# Nanobody mutations at the surface of a Ferrimonas DUF3718 protein

A surface that mixes aliphatic side chains, exposed backbone and charged groups poses a chemical problem: a binder must cover the nonpolar parts while replacing the water that the polar parts lose. The site examined here, on a DUF3718 domain-containing protein from Ferrimonas, presented this mixture across its strands, loops and a helix.

Target sequence, possibly one domain of the protein: MKTLLLASAVLMTTTVGATEFVAADNSRETKLCMAAATANTLQMNVAIDRSGYKLQSIARGIACNDEPINFFAARYNDDQRVVDRLNRHSRTKAKVNITDLARNENKTIIIGGSAVQ

Starting nanobody: QVQLVESGGGLVQAGGSLRLSCAASGRTDSIYMMGWFRQAPGKEREFVAAISWRSGRTYYADSVKGRFTISRDNAKNTVYLQMNSLKPEDTAVYYCAAQAYDRYRPYGGYRSYWGQGTQVTVSS

All structures and effects on binding were computed rather than measured, and reflect a prediction model's assessment of the interface. Numbering is sequential along each chain and follows no antibody scheme. Residues belong to the nanobody unless assigned to the target, and each mutant was compared with the template, the best design up to that point.

## CDR1, CDR2 and the target strands

Met33Arg/Arg103Pro scored far below the template and gave no reliable binding pose. Met33 in CDR1 had rested against target Asn65 and Ile110, whereas Arg103 had no persistent contact. Placing a charge beside the isoleucine was plausibly costly, although proline may also have distorted CDR3.

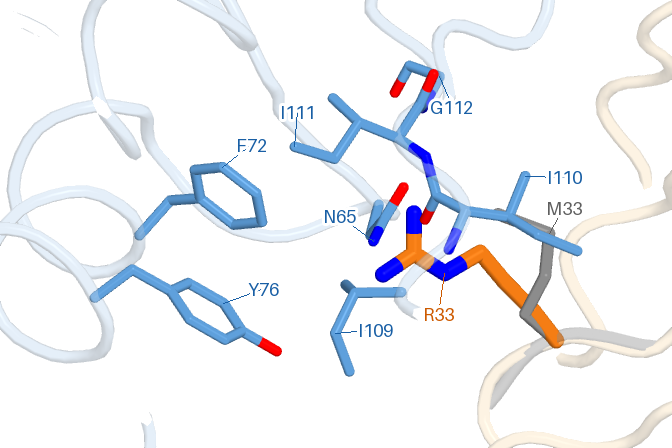
Met33Arg is superposed on the template's pose near target Asn65 and Ile110, with the old side chain gray, the new one orange and target residues blue. These views use one predicted model apiece and draw its polar contacts as dashes; the text follows the consensus of the predictions, so the two can differ.

With Ala50Val/Trp53Ser/Arg57Asn/Tyr107Phe, computed binding went down sharply. Ala50 had packed against target Ile110 and Arg57 against target Ser114, while both aromatic residues only grazed the surface. Valine may have crowded the isoleucine, but the complex was too uncertain to single out a cause.

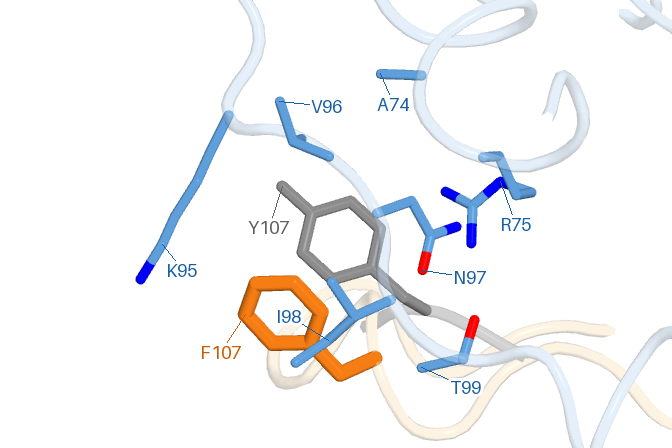
Tyr107Phe is shown with target Ala74, Arg75, Lys95 and Asn97.

Tyr59Leu/Tyr107Phe was a much poorer predicted binder, with no dependable pose. Tyr59 had covered target Ala24 and Gly112 and hydrogen-bonded to the latter's backbone. Leucine cannot make that bond, which suggested an explanation, though a contribution from Tyr107Phe was not excluded.

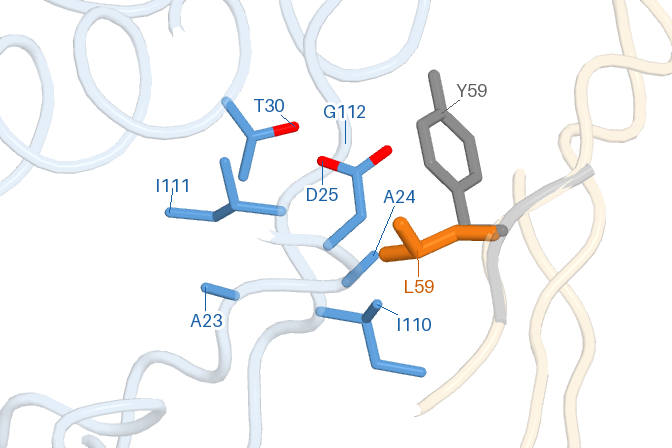
Tyr59Leu is overlaid on the template's pose beside target Ala24 and Gly112.

The predicted effect of Ser52Pro/Ser55Thr was strongly negative. Position 52 remained in marginal contact with target Asp66. Thr55 kept a side-chain hydrogen bond to that aspartate and packed against it, but lost the backbone bond made by Ser55. Either the rigid proline or the branched threonine may have reshaped the CDR2 turn.

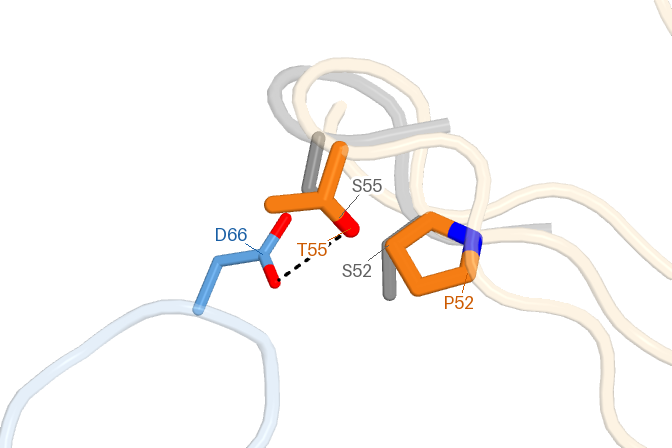
Ser52Pro and Ser55Thr are shown with target Asp66.

Ser55Phe/Tyr59Lys/Gly108Ser/Arg111Tyr scored far below the template and could not be placed with confidence. It removed the hydroxyls through which Ser55 and Tyr59 had bonded to target Asp66 and Gly112, a likely cost. Gly108 had also made a backbone bond to target Lys107, which Arg111 only brushed.

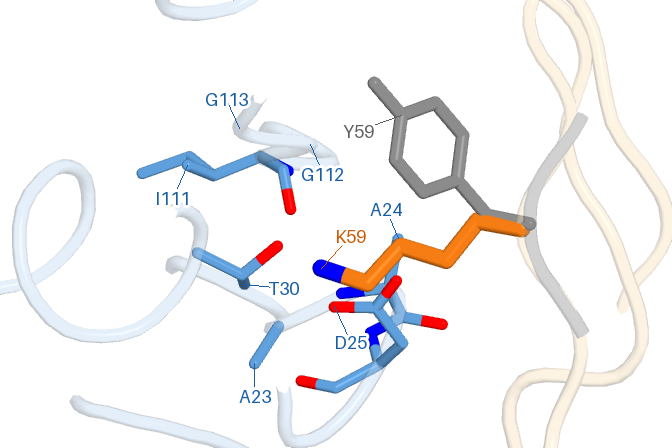
Tyr59Lys is superposed on the template's pose near target Ala24, Gly112 and Gly113.

For Arg57Tyr/Gln99Tyr, computed binding fell steeply and no reliable pose emerged. Arg57 had lain against target Ser114. Gln99 had packed against target Ile109 and Ile110 while hydrogen-bonding to the target backbone at Thr108 and Ile110. An amide can donate and accept along a strand edge, a geometry that tyrosine probably could not reproduce.

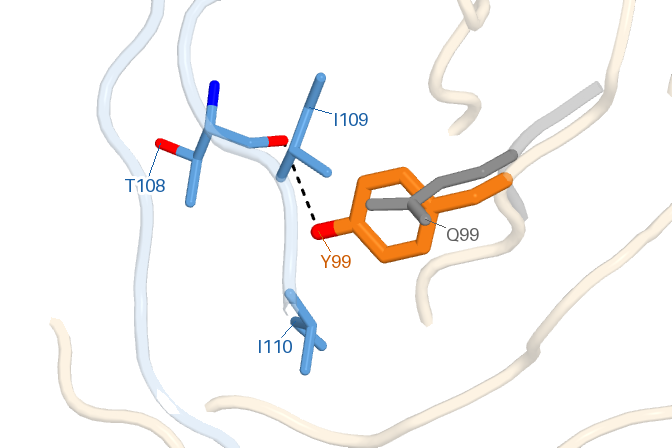
Gln99Tyr is shown beside target Thr108, Ile109 and Ile110.

Met33Ile/Gln99Leu was a far poorer predicted binder, and its placement was uncertain. Both original residues had contacted target Ile110, so hydrophobicity alone was apparently insufficient there. Leucine lacks the glutamine's hydrogen-bonding groups, and isoleucine lacks the methionine's flexible reach.

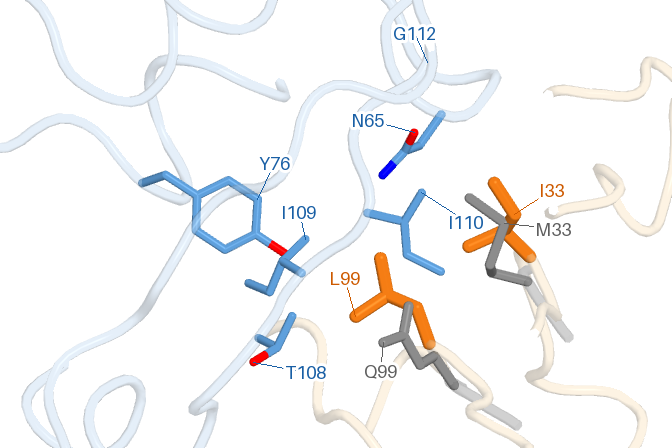
Met33Ile and Gln99Leu are shown with target Asn65, Thr108, Ile109 and Ile110.

## CDR3 and the target helix

Tyr101Arg/Tyr107Ser scored above the template and replaced it. Tyr101 had made no steady contact, while Arg101 lay near the like charge of target Arg75. Ser107 lightly touched target Arg75, Ile98 and Asp100, where tyrosine had skimmed target Ala74, Arg75, Lys95 and Asn97. These contacts did not explain the gain.

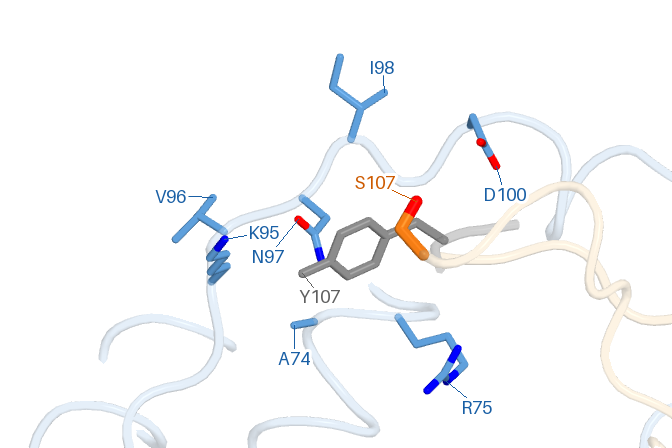
Tyr107Ser is shown among target Arg75, Lys95, Ile98 and Asp100.

Ala50Ser/Pro106Asn/Tyr110Leu/Ser112Ala had a large negative predicted effect, leaving no trustworthy pose. Tyr110 had hydrogen-bonded to target Arg75 and packed against it and target Tyr76, Lys107 and Ile109. Ser112 had bonded to the backbone of target Thr108. Losing both hydroxyls was a plausible cause, as Ala50 and Pro106 made only slight contact in this template.

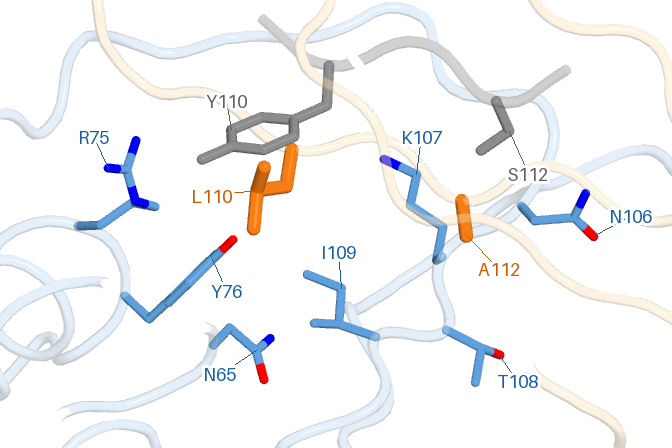
Tyr110Leu and Ser112Ala are shown with target Arg75, Tyr76, Lys107 and Thr108.

Computed binding went up with Tyr32Thr/Arg111Tyr, and both mutations were carried forward. Thr32 gave up the tyrosine's contact with target Asn65, and Tyr111 just reached target Lys107. Elsewhere, Phe37 met target Thr108, Pro106 gained a backbone bond to target Arg75, and Tyr110 shifted its packing from target Tyr76 to Asn65. The benefit may therefore have been indirect.

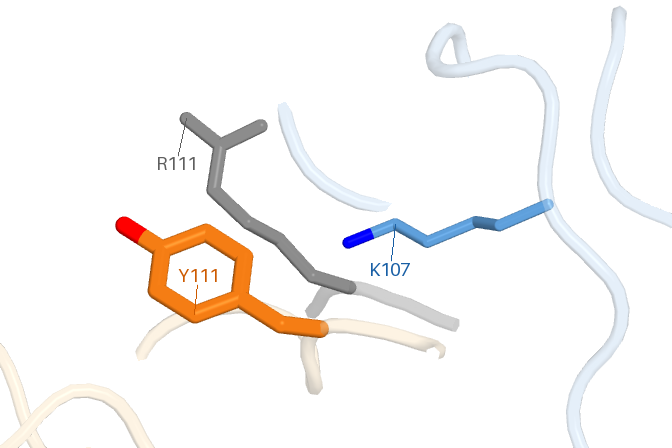
Arg111Tyr is shown beside target Lys107.

Asp29Gly/Arg103Leu/Arg105Met/Tyr110Asp was a better predicted binder and became the template. Met105 settled against target Thr99 and Leu101, where arginine had made no lasting contact, and positions 29 and 103 stayed off the interface. Asp110 lost the ring's packing and a hydrogen bond to target Glu67, but kept backbone bonds to target Tyr76 and Lys107. Ser52 and Arg54 also gained contacts with target Asp66. The new nonpolar packing may have helped, though no mutation was tested alone.

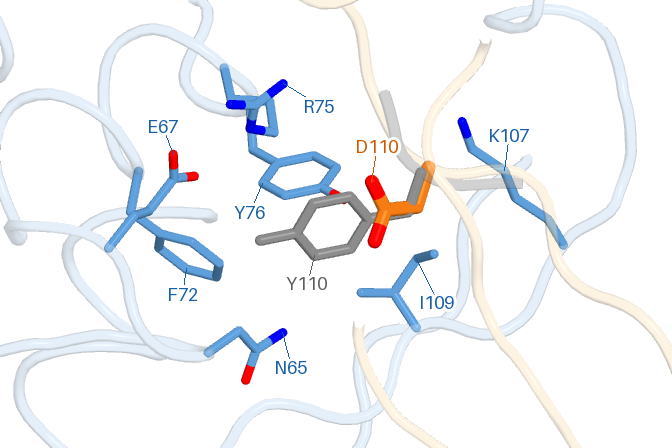
Tyr110Asp is shown with target Glu67, Arg75, Tyr76 and Lys107.

Arg101Tyr/Asp110Tyr, which restored two starting residues, scored below the template. Tyr101 still lay against target Arg75 but lacked the salt bridge that Arg101 by now made with target Glu67. Tyr110 regained its packing but lost the backbone bond to target Tyr76, and Gly108 lost its bond to target Arg75. Added aromatic contact apparently did not offset these polar losses.

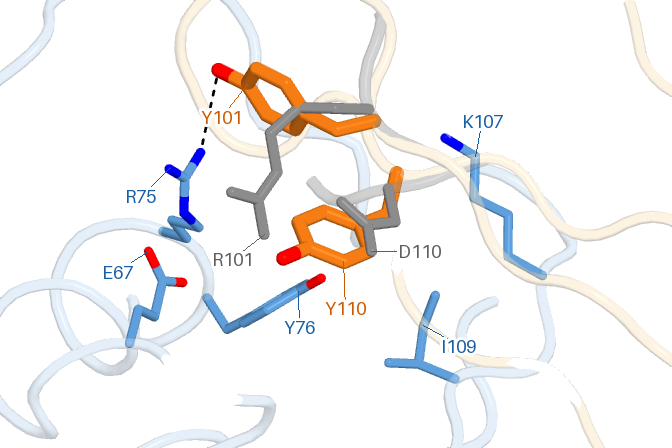
Arg101Tyr and Asp110Tyr are shown with target Glu67, Arg75, Tyr76 and Ile109.

With Pro106Asp/Gly108Leu, computed binding dropped greatly and the pose became uncertain. Both original residues had bonded to target Arg75 through their backbones. Proline restricts a loop and glycine permits unusual turns, so replacing them may have disrupted the shape that presented those bonds.

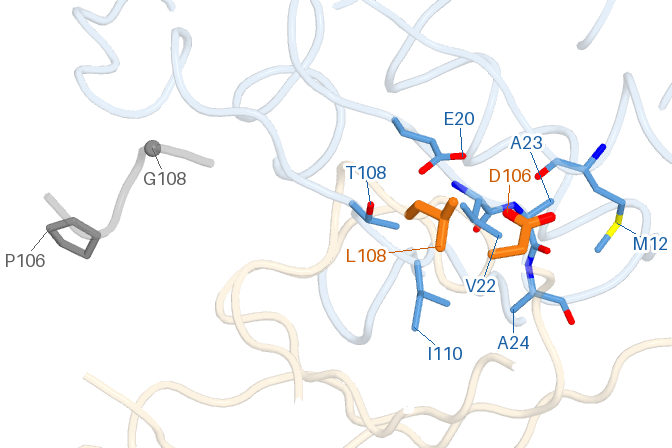
Pro106Asp and Gly108Leu are overlaid on the template's pose, with target Glu20, Val22, Thr108 and Ile110 drawn.

## The target's acidic loop and strand edge

Met33Gln/Ser52His/Gly108His/Ser112Glu scored far below the template, without a credible pose. Met33 had packed against target Asn65 and Ile110, while Ser52, Gly108 and Ser112 had bonded to target Asp66, Arg75 and Thr108, respectively. Larger residues may not have fitted these close approaches, and glutamine made position 33 more polar.

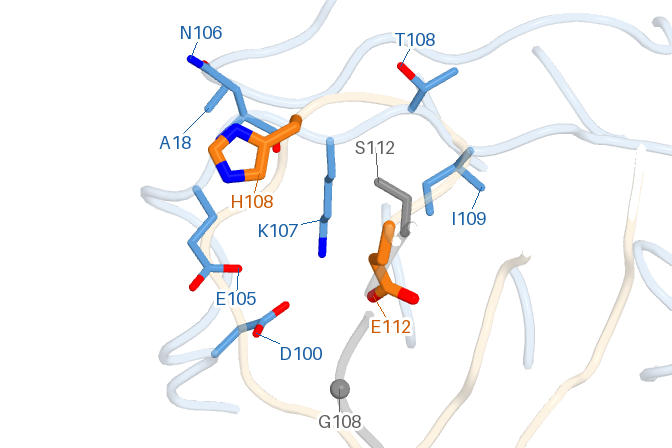
Gly108His and Ser112Glu are superposed on the template's pose near target Asp100, Lys107 and Thr108.

Ser52Gly/Arg101His left computed binding essentially unchanged, and the template was retained. Gly52 lost the serine's hydrogen bond to target Asp66, and Arg54 also lost its contacts there. His101 exchanged the salt bridge with target Glu67 for a hydrogen bond to target Arg75. The lost contacts thus seemed dispensable, or were balanced by relief of the repulsion between arginines.

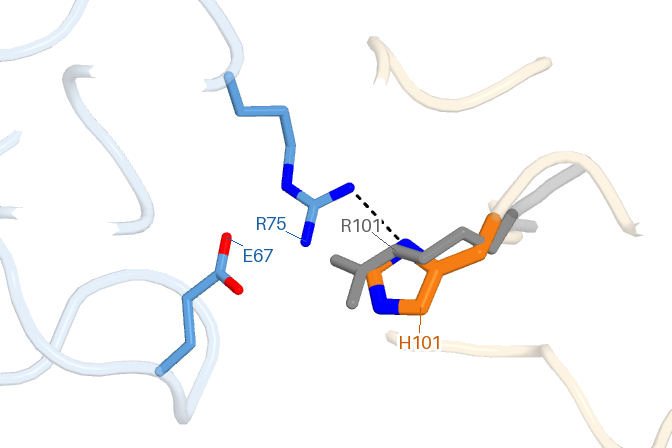
Arg101His is shown with target Glu67 and Arg75.

The predicted effect of Gln99Glu/Arg101Val/Gly108Asp/Tyr111Leu was strongly negative. In a shifted pose, Glu99 bonded to target Asn65 and Tyr76 instead of the backbone of target Ile110. Val101 lacked the salt bridge, Asp108 and Leu111 only grazed target Lys107, and backbone bonds from positions 106, 108 and 110 to the target helix disappeared. Losing the amide donor and the flexible glycine may both have contributed.

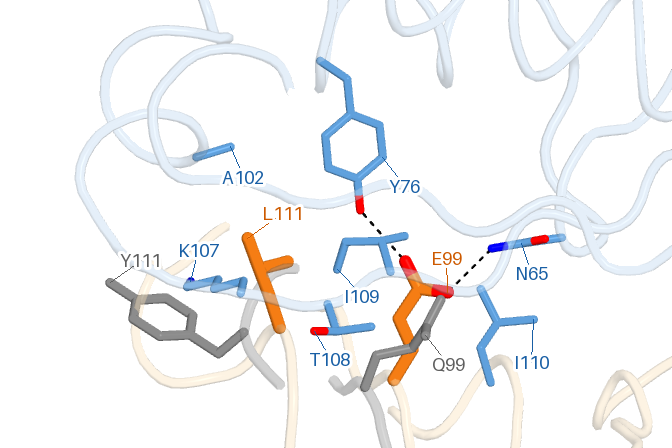
Gln99Glu and Tyr111Leu are shown with target Asn65, Tyr76, Lys107 and Ile110.

## The interface as a whole

The best design carried Asp29Gly/Tyr32Thr/Tyr101Arg/Arg103Leu/Arg105Met/Tyr107Ser/Tyr110Asp/Arg111Tyr. It was a far better predicted binder than the starting nanobody, with a confidently modelled interface.

Its sequence: QVQLVESGGGLVQAGGSLRLSCAASGRTGSITMMGWFRQAPGKEREFVAAISWRSGRTYYADSVKGRFTISRDNAKNTVYLQMNSLKPEDTAVYYCAAQARDLYMPSGGDYSYWGQGTQVTVSS

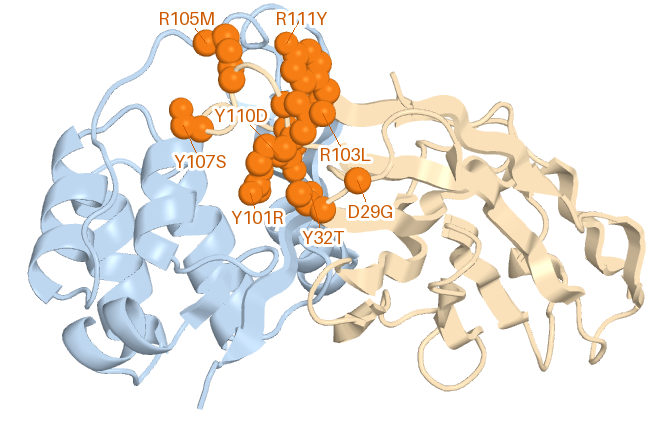
The whole complex is shown with the target pale blue, the nanobody pale orange and side chains that differ from the start as orange spheres.

The predictions favored nonpolar cover for target Val22, Ala24 and Ile110, supplied by Met33, Ala50 and the unmutated framework residues Phe37 and Phe47. Around this patch they favored partners for the target backbone: an aromatic hydroxyl at 59, an amide at 99 and a small hydroxyl at 112. Ser55 held the CDR2 turn against target Asp66.

Predicted gains came with grouped changes to CDR3, sometimes joined by changes to CDR1. The favored loop placed a nonpolar Met105 against target Thr99 and Leu101, kept Pro106 and Gly108 around a small Ser107, and met the target helix largely through backbone bonds, needing no ring at 110. Although every mutation was tested alongside others, the predictions argued against enlarging Gly108, replacing Met33, stiffening the CDR2 turn, or exchanging the hydrogen-bonding side chains at 59, 99 and 112.